Researcher: The target is a glucokinase from Microbacteriaceae, possibly a single domain of it.

Target sequence: MASVAILVNGLPGSGKSSLARQLGGILGAPVLAKDALKESFGELLPDGDSARLGGIAMDTLWRLAAETEGGVIVDAVLDRSRDLEFARRGLEVAGSPRTVELWCEVPVEVARERFAARQPSRAGVHRDWDAAFEAFQPLALGPVVRVDTSGPVEFEALVLELGSHFL

Starting nanobody, numbered sequentially: QVQLVESGGGLVQAGGSLRLSCAASGRTSRLKIAGWFRQAPGKEREFVAVVILNSGITDYAHSVKGRFTISRDNAKNTVYLQMNSLKPEDTAVYYCAVAYGFARRDEFNYWGQGTQVTVSS

A model of the two together, with the target as the first chain:
Amino acid sequence: MASVAILVNGLPGSGKSSLARQLGGILGAPVLAKDALKESFGELLPDGDSARLGGIAMDTLWRLAAETEGGVIVDAVLDRSRDLEFARRGLEVAGSPRTVELWCEVPVEVARERFAARQPSRAGVHRDWDAAFEAFQPLALGPVVRVDTSGPVEFEALVLELGSHFL
Amino acid sequence: QVQLVESGGGLVQAGGSLRLSCAASGRTSRLKIAGWFRQAPGKEREFVAVVILNSGITDYAHSVKGRFTISRDNAKNTVYLQMNSLKPEDTAVYYCAVAYGFARRDEFNYWGQGTQVTVSS
Repeated sequence: MASVAILVNGLPGSGKSSLARQLGGILGAPVLAKDALKESFGELLPDGDSARLGGIAMDTLWRLAAETEGGVIVDAVLDRSRDLEFARRGLEVAGSPRTVELWCEVPVEVARERFAARQPSRAGVHRDWDAAFEAFQPLALGPVVRVDTSGPVEFEALVLELGSHFL
Repeated sequence: QVQLVESGGGLVQAGGSLRLSCAASGRTSRLKIAGWFRQAPGKEREFVAVVILNSGITDYAHSVKGRFTISRDNAKNTVYLQMNSLKPEDTAVYYCAVAYGFARRDEFNYWGQGTQVTVSS
């Protein structure tokens, strides 16, 4: 069961996956990335429905978090109005960890540009920017720490701030 | 699965220095954080210092910041606490603790038996 969860959240294109990966290396914590799981499932089921595979990836992610004995980092786009109750139940499956949410902040234009520049997945579907992304809000199931990811991140300061919520 | 042995405690005059060591043995490869805690007579155990073993990032209780330094030697599976400018209120049993992941202070997986530090005025 996970005792601590760090939710690395933000708009698509906000740099959350890069931050999550680096933070995982610094903390020595597992990083559970929804898109990595979904990509693997898409390779197994190339004709599978994208939304359904995304749901399976999130369900798998929460169950993998339950197999940890310490802190876990969750890398996923999670919107309060769309995902709050699913995320609440998922955290219960994971072991009801103490949770801190990192909201990766960039100007919407930067997020849109970064999103447009990435390569299509091996599952073959290129997704266009959805204007609904611009209204996404953090889950706020625990403290929310806003992180400027438009430039280099000051990881030592971030780790000390995270520790103030756990240590 | 992990055993911790503290050493380096003792009696010292106020203003003096001590260096505590914590040697870990057993299945240490999954350990991610190490810390020092202390408990004075009649008080609850309190946090002193922590280090993230993978990166070397440290944090301290406010009461010891600037006087105490935590460090680690991963090759020796050993964590140190250098205590300078000691005060009588630093008198306590000092405990080493380790955890498998980034965790709260009350969720450390393994604890040492403690070493006494006594600071005389």

What is the site like?

Modeller: It is largely hydrophobic, spanning target residues 25–29, the helix around Val159 and Phe166, and neighbouring strands, with Glu69 and Arg98 adding charge. Every structure and outcome here is a computer prediction, not a measurement. Each change is to the binder and is compared with the reference, the best design so far.

Researcher: True or false: p.Ile52Ala weakens binding.

Modeller: True, predicted binding is far weaker. Ile52 in CDR2 rests on target Leu27, and alanine is probably too small to cover it. No reliable pose emerges.

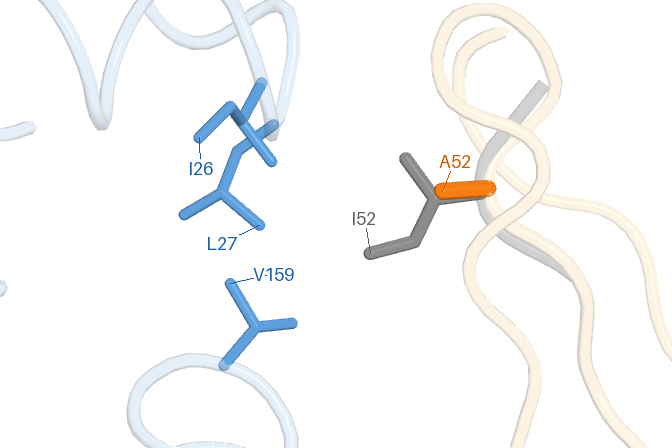
p.Ile52Ala overlaid on the earlier pose near target Leu27 and Val159, with the old side chain gray, the new orange and target residues blue. Dashes in these pictures mark polar contacts in a single prediction; the discussion ignores those that don't recur across predictions.

Researcher: Is p.Ile52Tyr a gain, a loss or neutral?

Modeller: A predicted gain, and the new reference. Tyrosine keeps target Leu27 and reaches Val159, while binder Phe47 and Val50 meet target Leu167. Broader hydrophobic coverage may explain it.

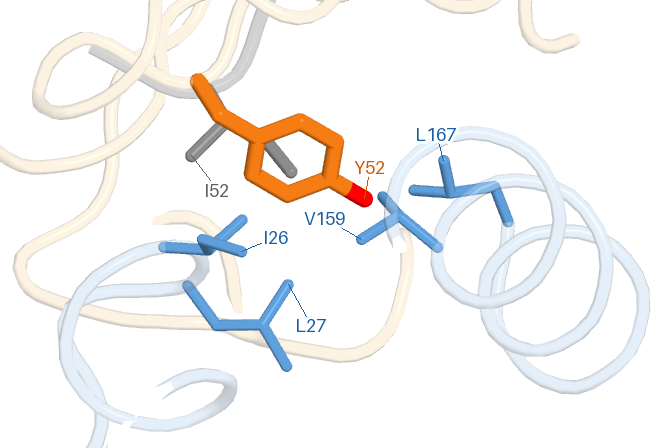
p.Ile52Tyr beside target Leu27, Val159 and Leu167.

Researcher: True or false: with p.Ser55Tyr, the binder falls behind the reference.

Modeller: False, predicted binding is about level. This CDR2 position touches target Ile26, and tyrosine adds Gly25. New hydrogen bonds elsewhere bring no net benefit either, so Ser55 stays.

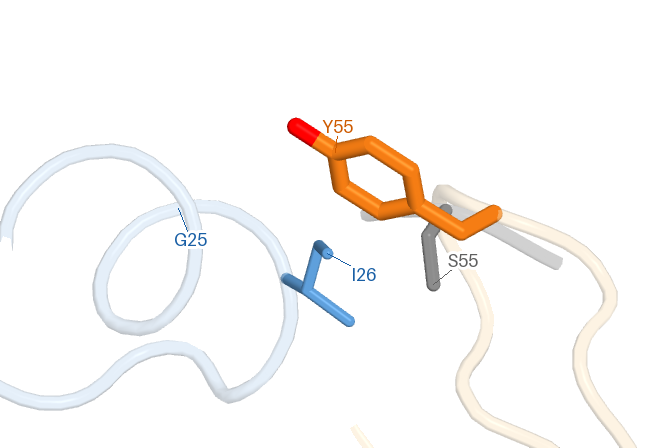
p.Ser55Tyr beside target Gly25 and Ile26.

Researcher: Could p.Glu107Asp boost binding?

Modeller: Yes, the prediction improves, making this the reference. Glu107 in CDR3 only leans on target Ser3 in the Tyr52 design, whereas aspartate also hydrogen-bonds to it. The shorter chain may position the carboxylate better.

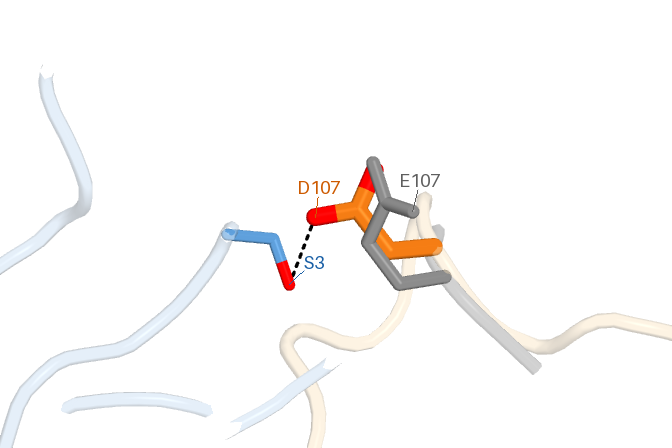
p.Glu107Asp beside target Ser3.

Researcher: What happens with p.Lys32Ser + p.Gly101Glu?

Modeller: Predicted binding drops sharply, with no dependable pose. Lys32 in CDR1 lies against target Gly28, which Gly101 in CDR3 just grazes. Shortening the lysine could hurt, as could putting a charge near target Leu27 and Glu69. The effects can't be separated.

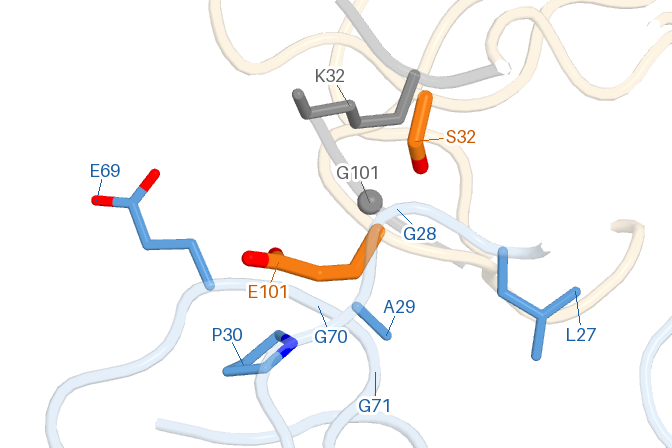
p.Lys32Ser + p.Gly101Glu near target Leu27, Gly28 and Glu69.

Researcher: Does the p.Asn54Phe variant bind more tightly than the reference?

Modeller: No, less tightly in the prediction. Asn54 in CDR2 hydrogen-bonds to the target's Gly25 backbone. Phenylalanine cannot, and sits against Gly28 instead. Extra contacts from binder Phe102 to target Ala29 and Val72 apparently don't compensate.

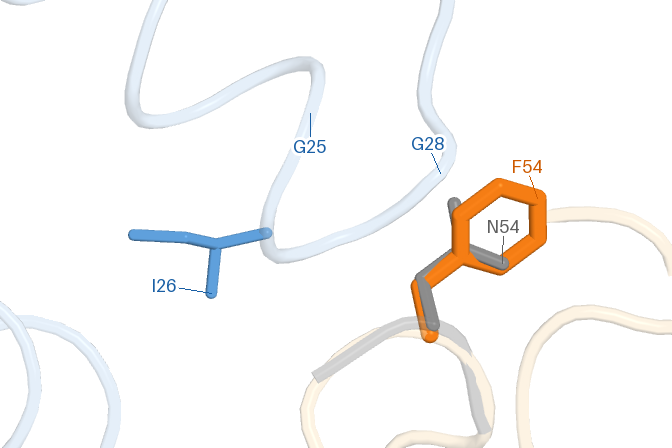
p.Asn54Phe beside target Gly25, Ile26 and Gly28.

Researcher: True or false: p.Asn54Ala + p.Asp107Glu makes a weaker binder.

Modeller: True, as modelled. Alanine loses the hydrogen bond to target Gly25, and glutamate the one to target Ser3, leaving only glancing contacts. Both losses plausibly contribute.

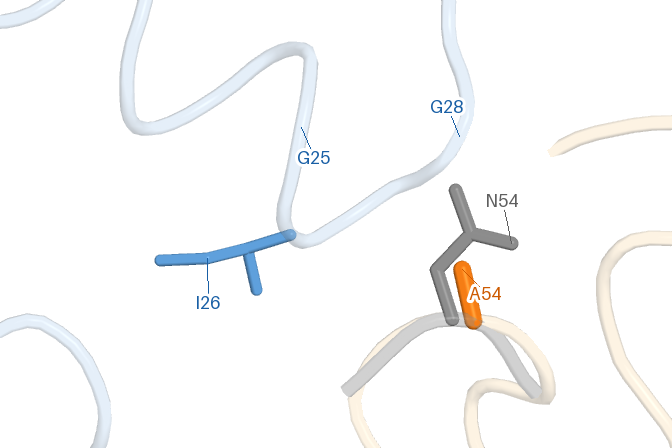
p.Asn54Ala beside target Gly25, Ile26 and Gly28.

Researcher: How would you label p.Tyr52Trp: gain, loss or neutral?

Modeller: A predicted loss. Tryptophan keeps target Leu27 and Val159 and adds Leu167, but binder Arg105 loses its backbone hydrogen bond with target Phe166. The bulkier ring may nudge that end of the interface apart.

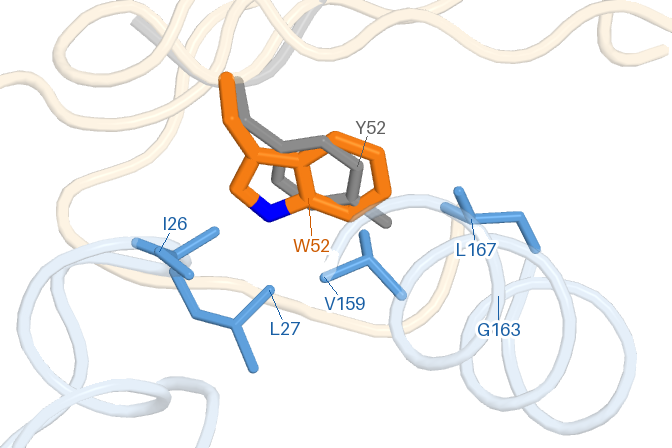
p.Tyr52Trp among target Leu27, Val159 and Leu167.

Researcher: True or false: with p.Tyr52Phe, the binder no longer matches the reference.

Modeller: True, it is expected to bind less well. Both rings touch target Leu27 and Val159, so the contacts don't explain why removing the hydroxyl matters. Tyr52 stays.

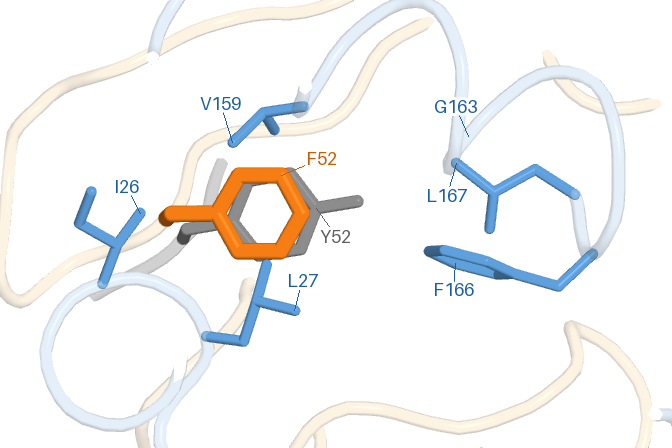
p.Tyr52Phe among target Leu27, Val159 and Phe166.

Researcher: Could p.Leu31Ile + p.Gly101Phe strengthen binding?

Modeller: Yes, computed binding rises, and both changes enter the reference. Position 31 in CDR1 has no stable target contact before or after. Where glycine hardly reached the target, Phe101 nestles against its Val4, Ile6, Leu27, Ala29, Gly70 and Gly71, while binder Tyr52 lets go of Leu27. Filling this hydrophobic pocket is the likely benefit, though the pairing leaves that unproven.

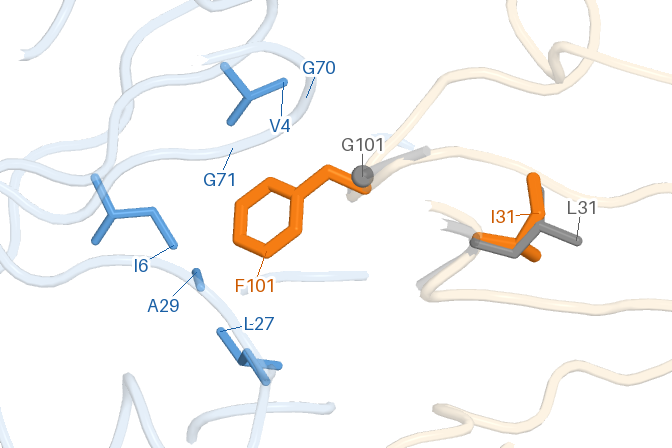
p.Leu31Ile + p.Gly101Phe, with the old binder overlaid on the new pose, near target Val4, Ile6, Leu27 and Ala29.

Researcher: What does p.Phe101Met do to binding?

Modeller: It falls steeply in the prediction. Methionine retains target Val4, Ile6, Leu27 and Gly71 but misses Ala29 and Gly70. Hydrophobicity alone seems insufficient: a broad, rigid ring probably fills the pocket better than a flexible chain.

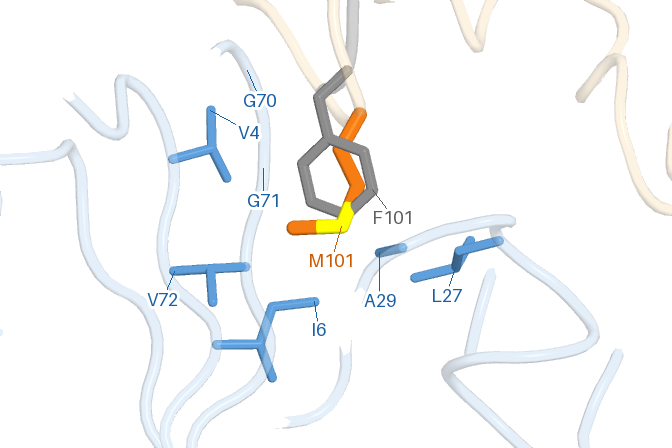
p.Phe101Met among target Val4, Ile6, Leu27, Ala29 and Gly70.

Researcher: Does p.Tyr52Phe + p.Phe102Glu give tighter binding than the reference?

Modeller: No, predicted binding is much weaker, without a trustworthy pose. Tyr52 touches target Val159, and Phe102 in CDR3 sits among target Ile6, Leu27, Leu162, Gly163 and Phe166. Burying a carboxylate there should be costly, but the change at 52 was already unfavourable alone.

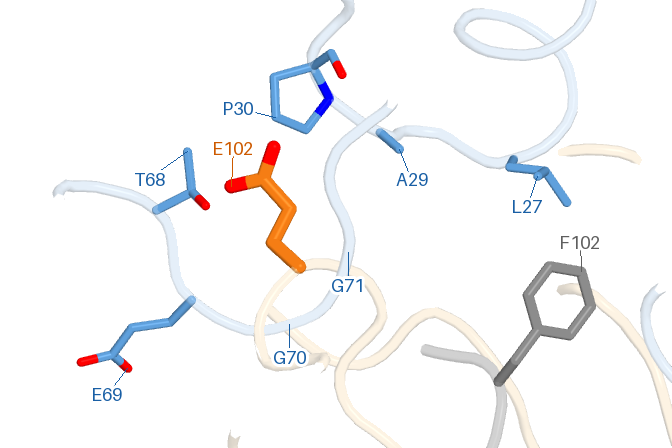
p.Phe102Glu overlaid on the earlier pose near target Leu27, Ala29 and Glu69.

Researcher: True or false: p.Ile57Lys + p.Phe101Ala weakens binding.

Modeller: True, by a wide margin in the prediction, and no convincing pose is found. Ile57 in CDR2 lies along target Glu156, Val159 and Leu160. Lysine brings charge to that partly greasy surface, while alanine would largely empty the Phe101 pocket. Either could be responsible.

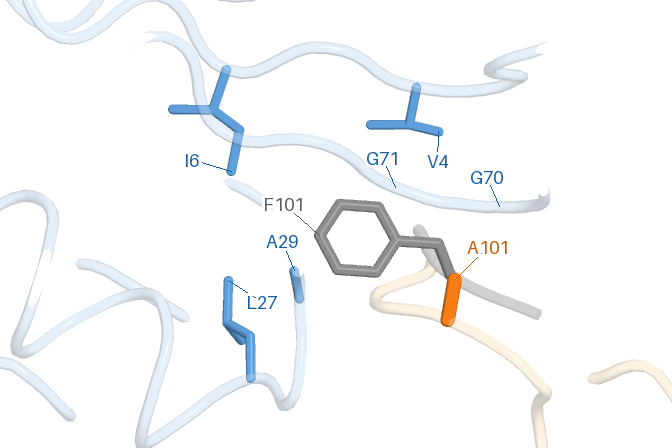
p.Phe101Ala near target Val4, Ile6, Leu27 and Ala29.

Researcher: Gain, loss or neutral for p.Phe102Val + p.Arg104Tyr?

Modeller: A modelled loss. Valine keeps target Leu27 and Phe166 but cannot reach Ile6, Leu162 or Gly163. Tyr104 in CDR3 touches target Arg98 and Phe166 as arginine did, without the like-charge repulsion. Lost packing may outweigh that relief, but neither change appears alone.

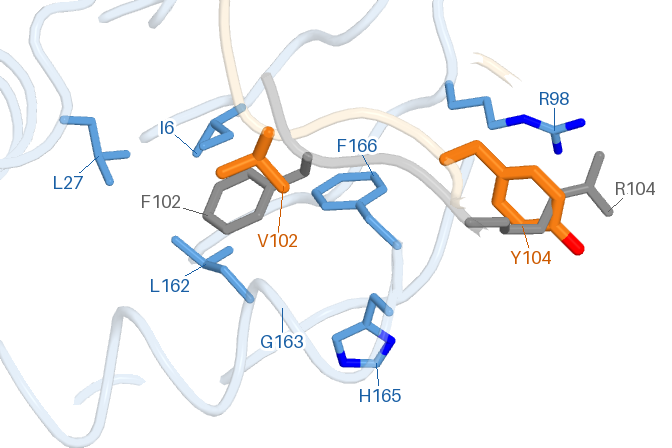
p.Phe102Val + p.Arg104Tyr near target Leu27, Arg98, Leu162 and Phe166.

Researcher: True or false: with p.Asn54Asp, the binder falls short of the reference.

Modeller: True, far short by prediction. Asparagine bonds to the target's Gly25 backbone and contacts Leu27 and Gly28, while aspartate only brushes this stretch. It is similar in size but lacks the amide hydrogen donor, and its charge probably sits badly near backbone carbonyls.

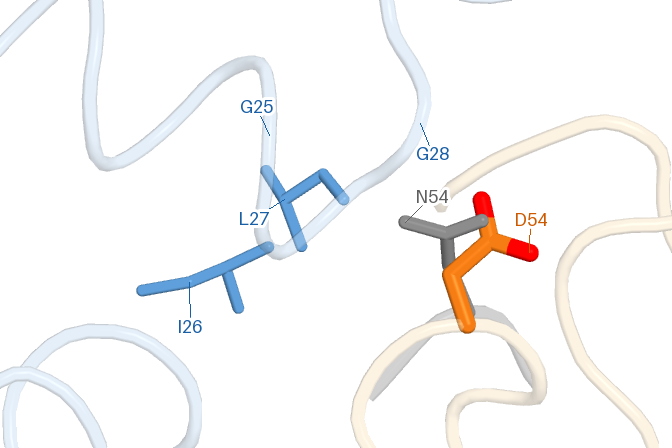
p.Asn54Asp beside target Gly25, Leu27 and Gly28.

Researcher: Could p.Tyr52Val + p.Asp59Ser improve binding?

Modeller: Yes, expected binding increases, and this becomes the reference. Valine trades target Val159 for Leu27. In CDR2, Asp59 presses on target Leu160, which serine scarcely touches. Binder Ser55 also regains a hydrogen bond to the target's Ile26 backbone. A compact residue may suit position 52 with Phe101 present, or removing charge beside a leucine may help. Neither change can claim sole credit.

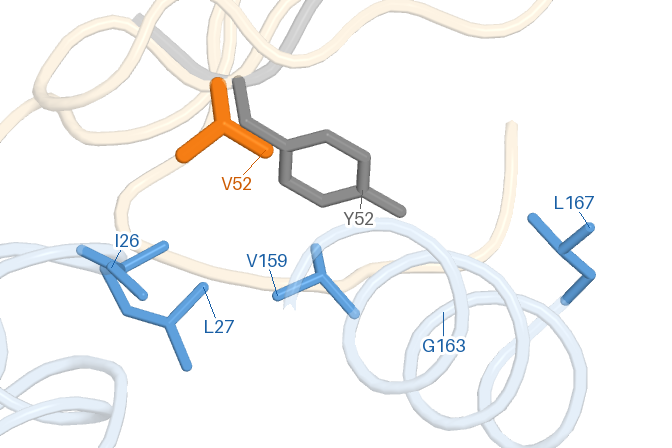
p.Tyr52Val among target Ile26, Leu27 and Val159.

Researcher: What happens with p.Lys32Val + p.Phe102Gln?

Modeller: Predicted binding falls heavily, and the pose becomes unreliable. Valine cannot make Lys32's hydrogen bond to the target's Gly28 backbone, and glutamine puts a polar group where Phe102 meets target Leu27, Leu162, Gly163 and Phe166. Both may contribute.

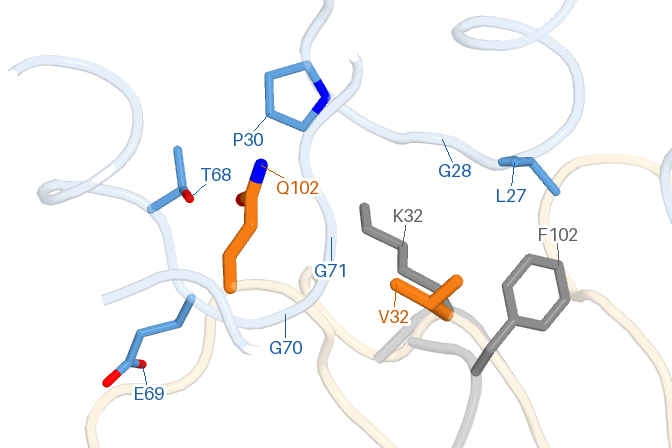
p.Lys32Val + p.Phe102Gln overlaid on the earlier pose near target Leu27, Gly28 and Glu69.

Researcher: Which design is best overall?

Modeller: The one carrying p.Leu31Ile + p.Ile52Val + p.Asp59Ser + p.Gly101Phe + p.Glu107Asp. It is predicted to bind far better than the start, with a confidently modelled interface.

Final sequence: QVQLVESGGGLVQAGGSLRLSCAASGRTSRIKIAGWFRQAPGKEREFVAVVVLNSGITSYAHSVKGRFTISRDNAKNTVYLQMNSLKPEDTAVYYCAVAYFFARRDDFNYWGQGTQVTVSS

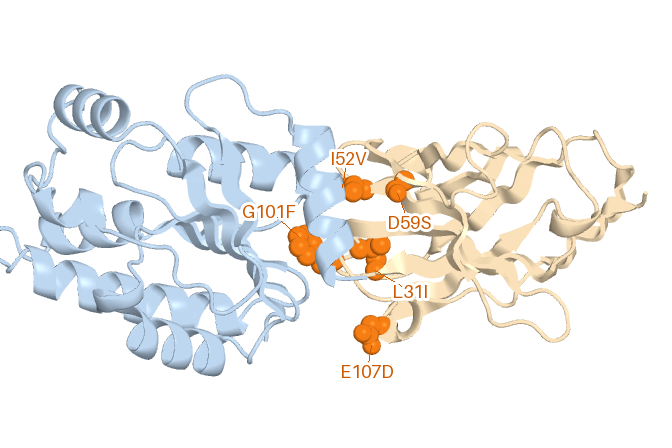
The final complex, with the target pale blue, the binder pale orange and side chains differing from the start as orange spheres.

Researcher: What does this target want from a binder?

Modeller: The predictions favour hydrophobic cover around target Leu27. Binder Phe101 fills the pocket towards target Val4 and Ile6, Phe102 covers target Leu162 and Phe166, and Ile57 lies along the target's Val159 helix. Position 52 needs a suitable fit more than bulk: tyrosine does well early, and valine alongside Ser59 and Phe101 later.

They also favour hydrogen bonds to the target backbone, most clearly from binder Asn54 to Gly25. Binder Lys32 and Ser55 bond to Gly28 and Ile26, although 55 tolerates tyrosine. Binder Arg30 keeps a salt bridge with target Glu69. Aspartate is preferred to glutamate at binder 107, though its Ser3 contact is not evident in the final interface.

The predictions argue against alanine or tryptophan at 52, methionine at 101, and losing the amide at 54. On evidence from paired changes only, they also disfavour small or charged replacements for Phe101, small or polar ones for Phe102, and replacing Lys32 or Ile57.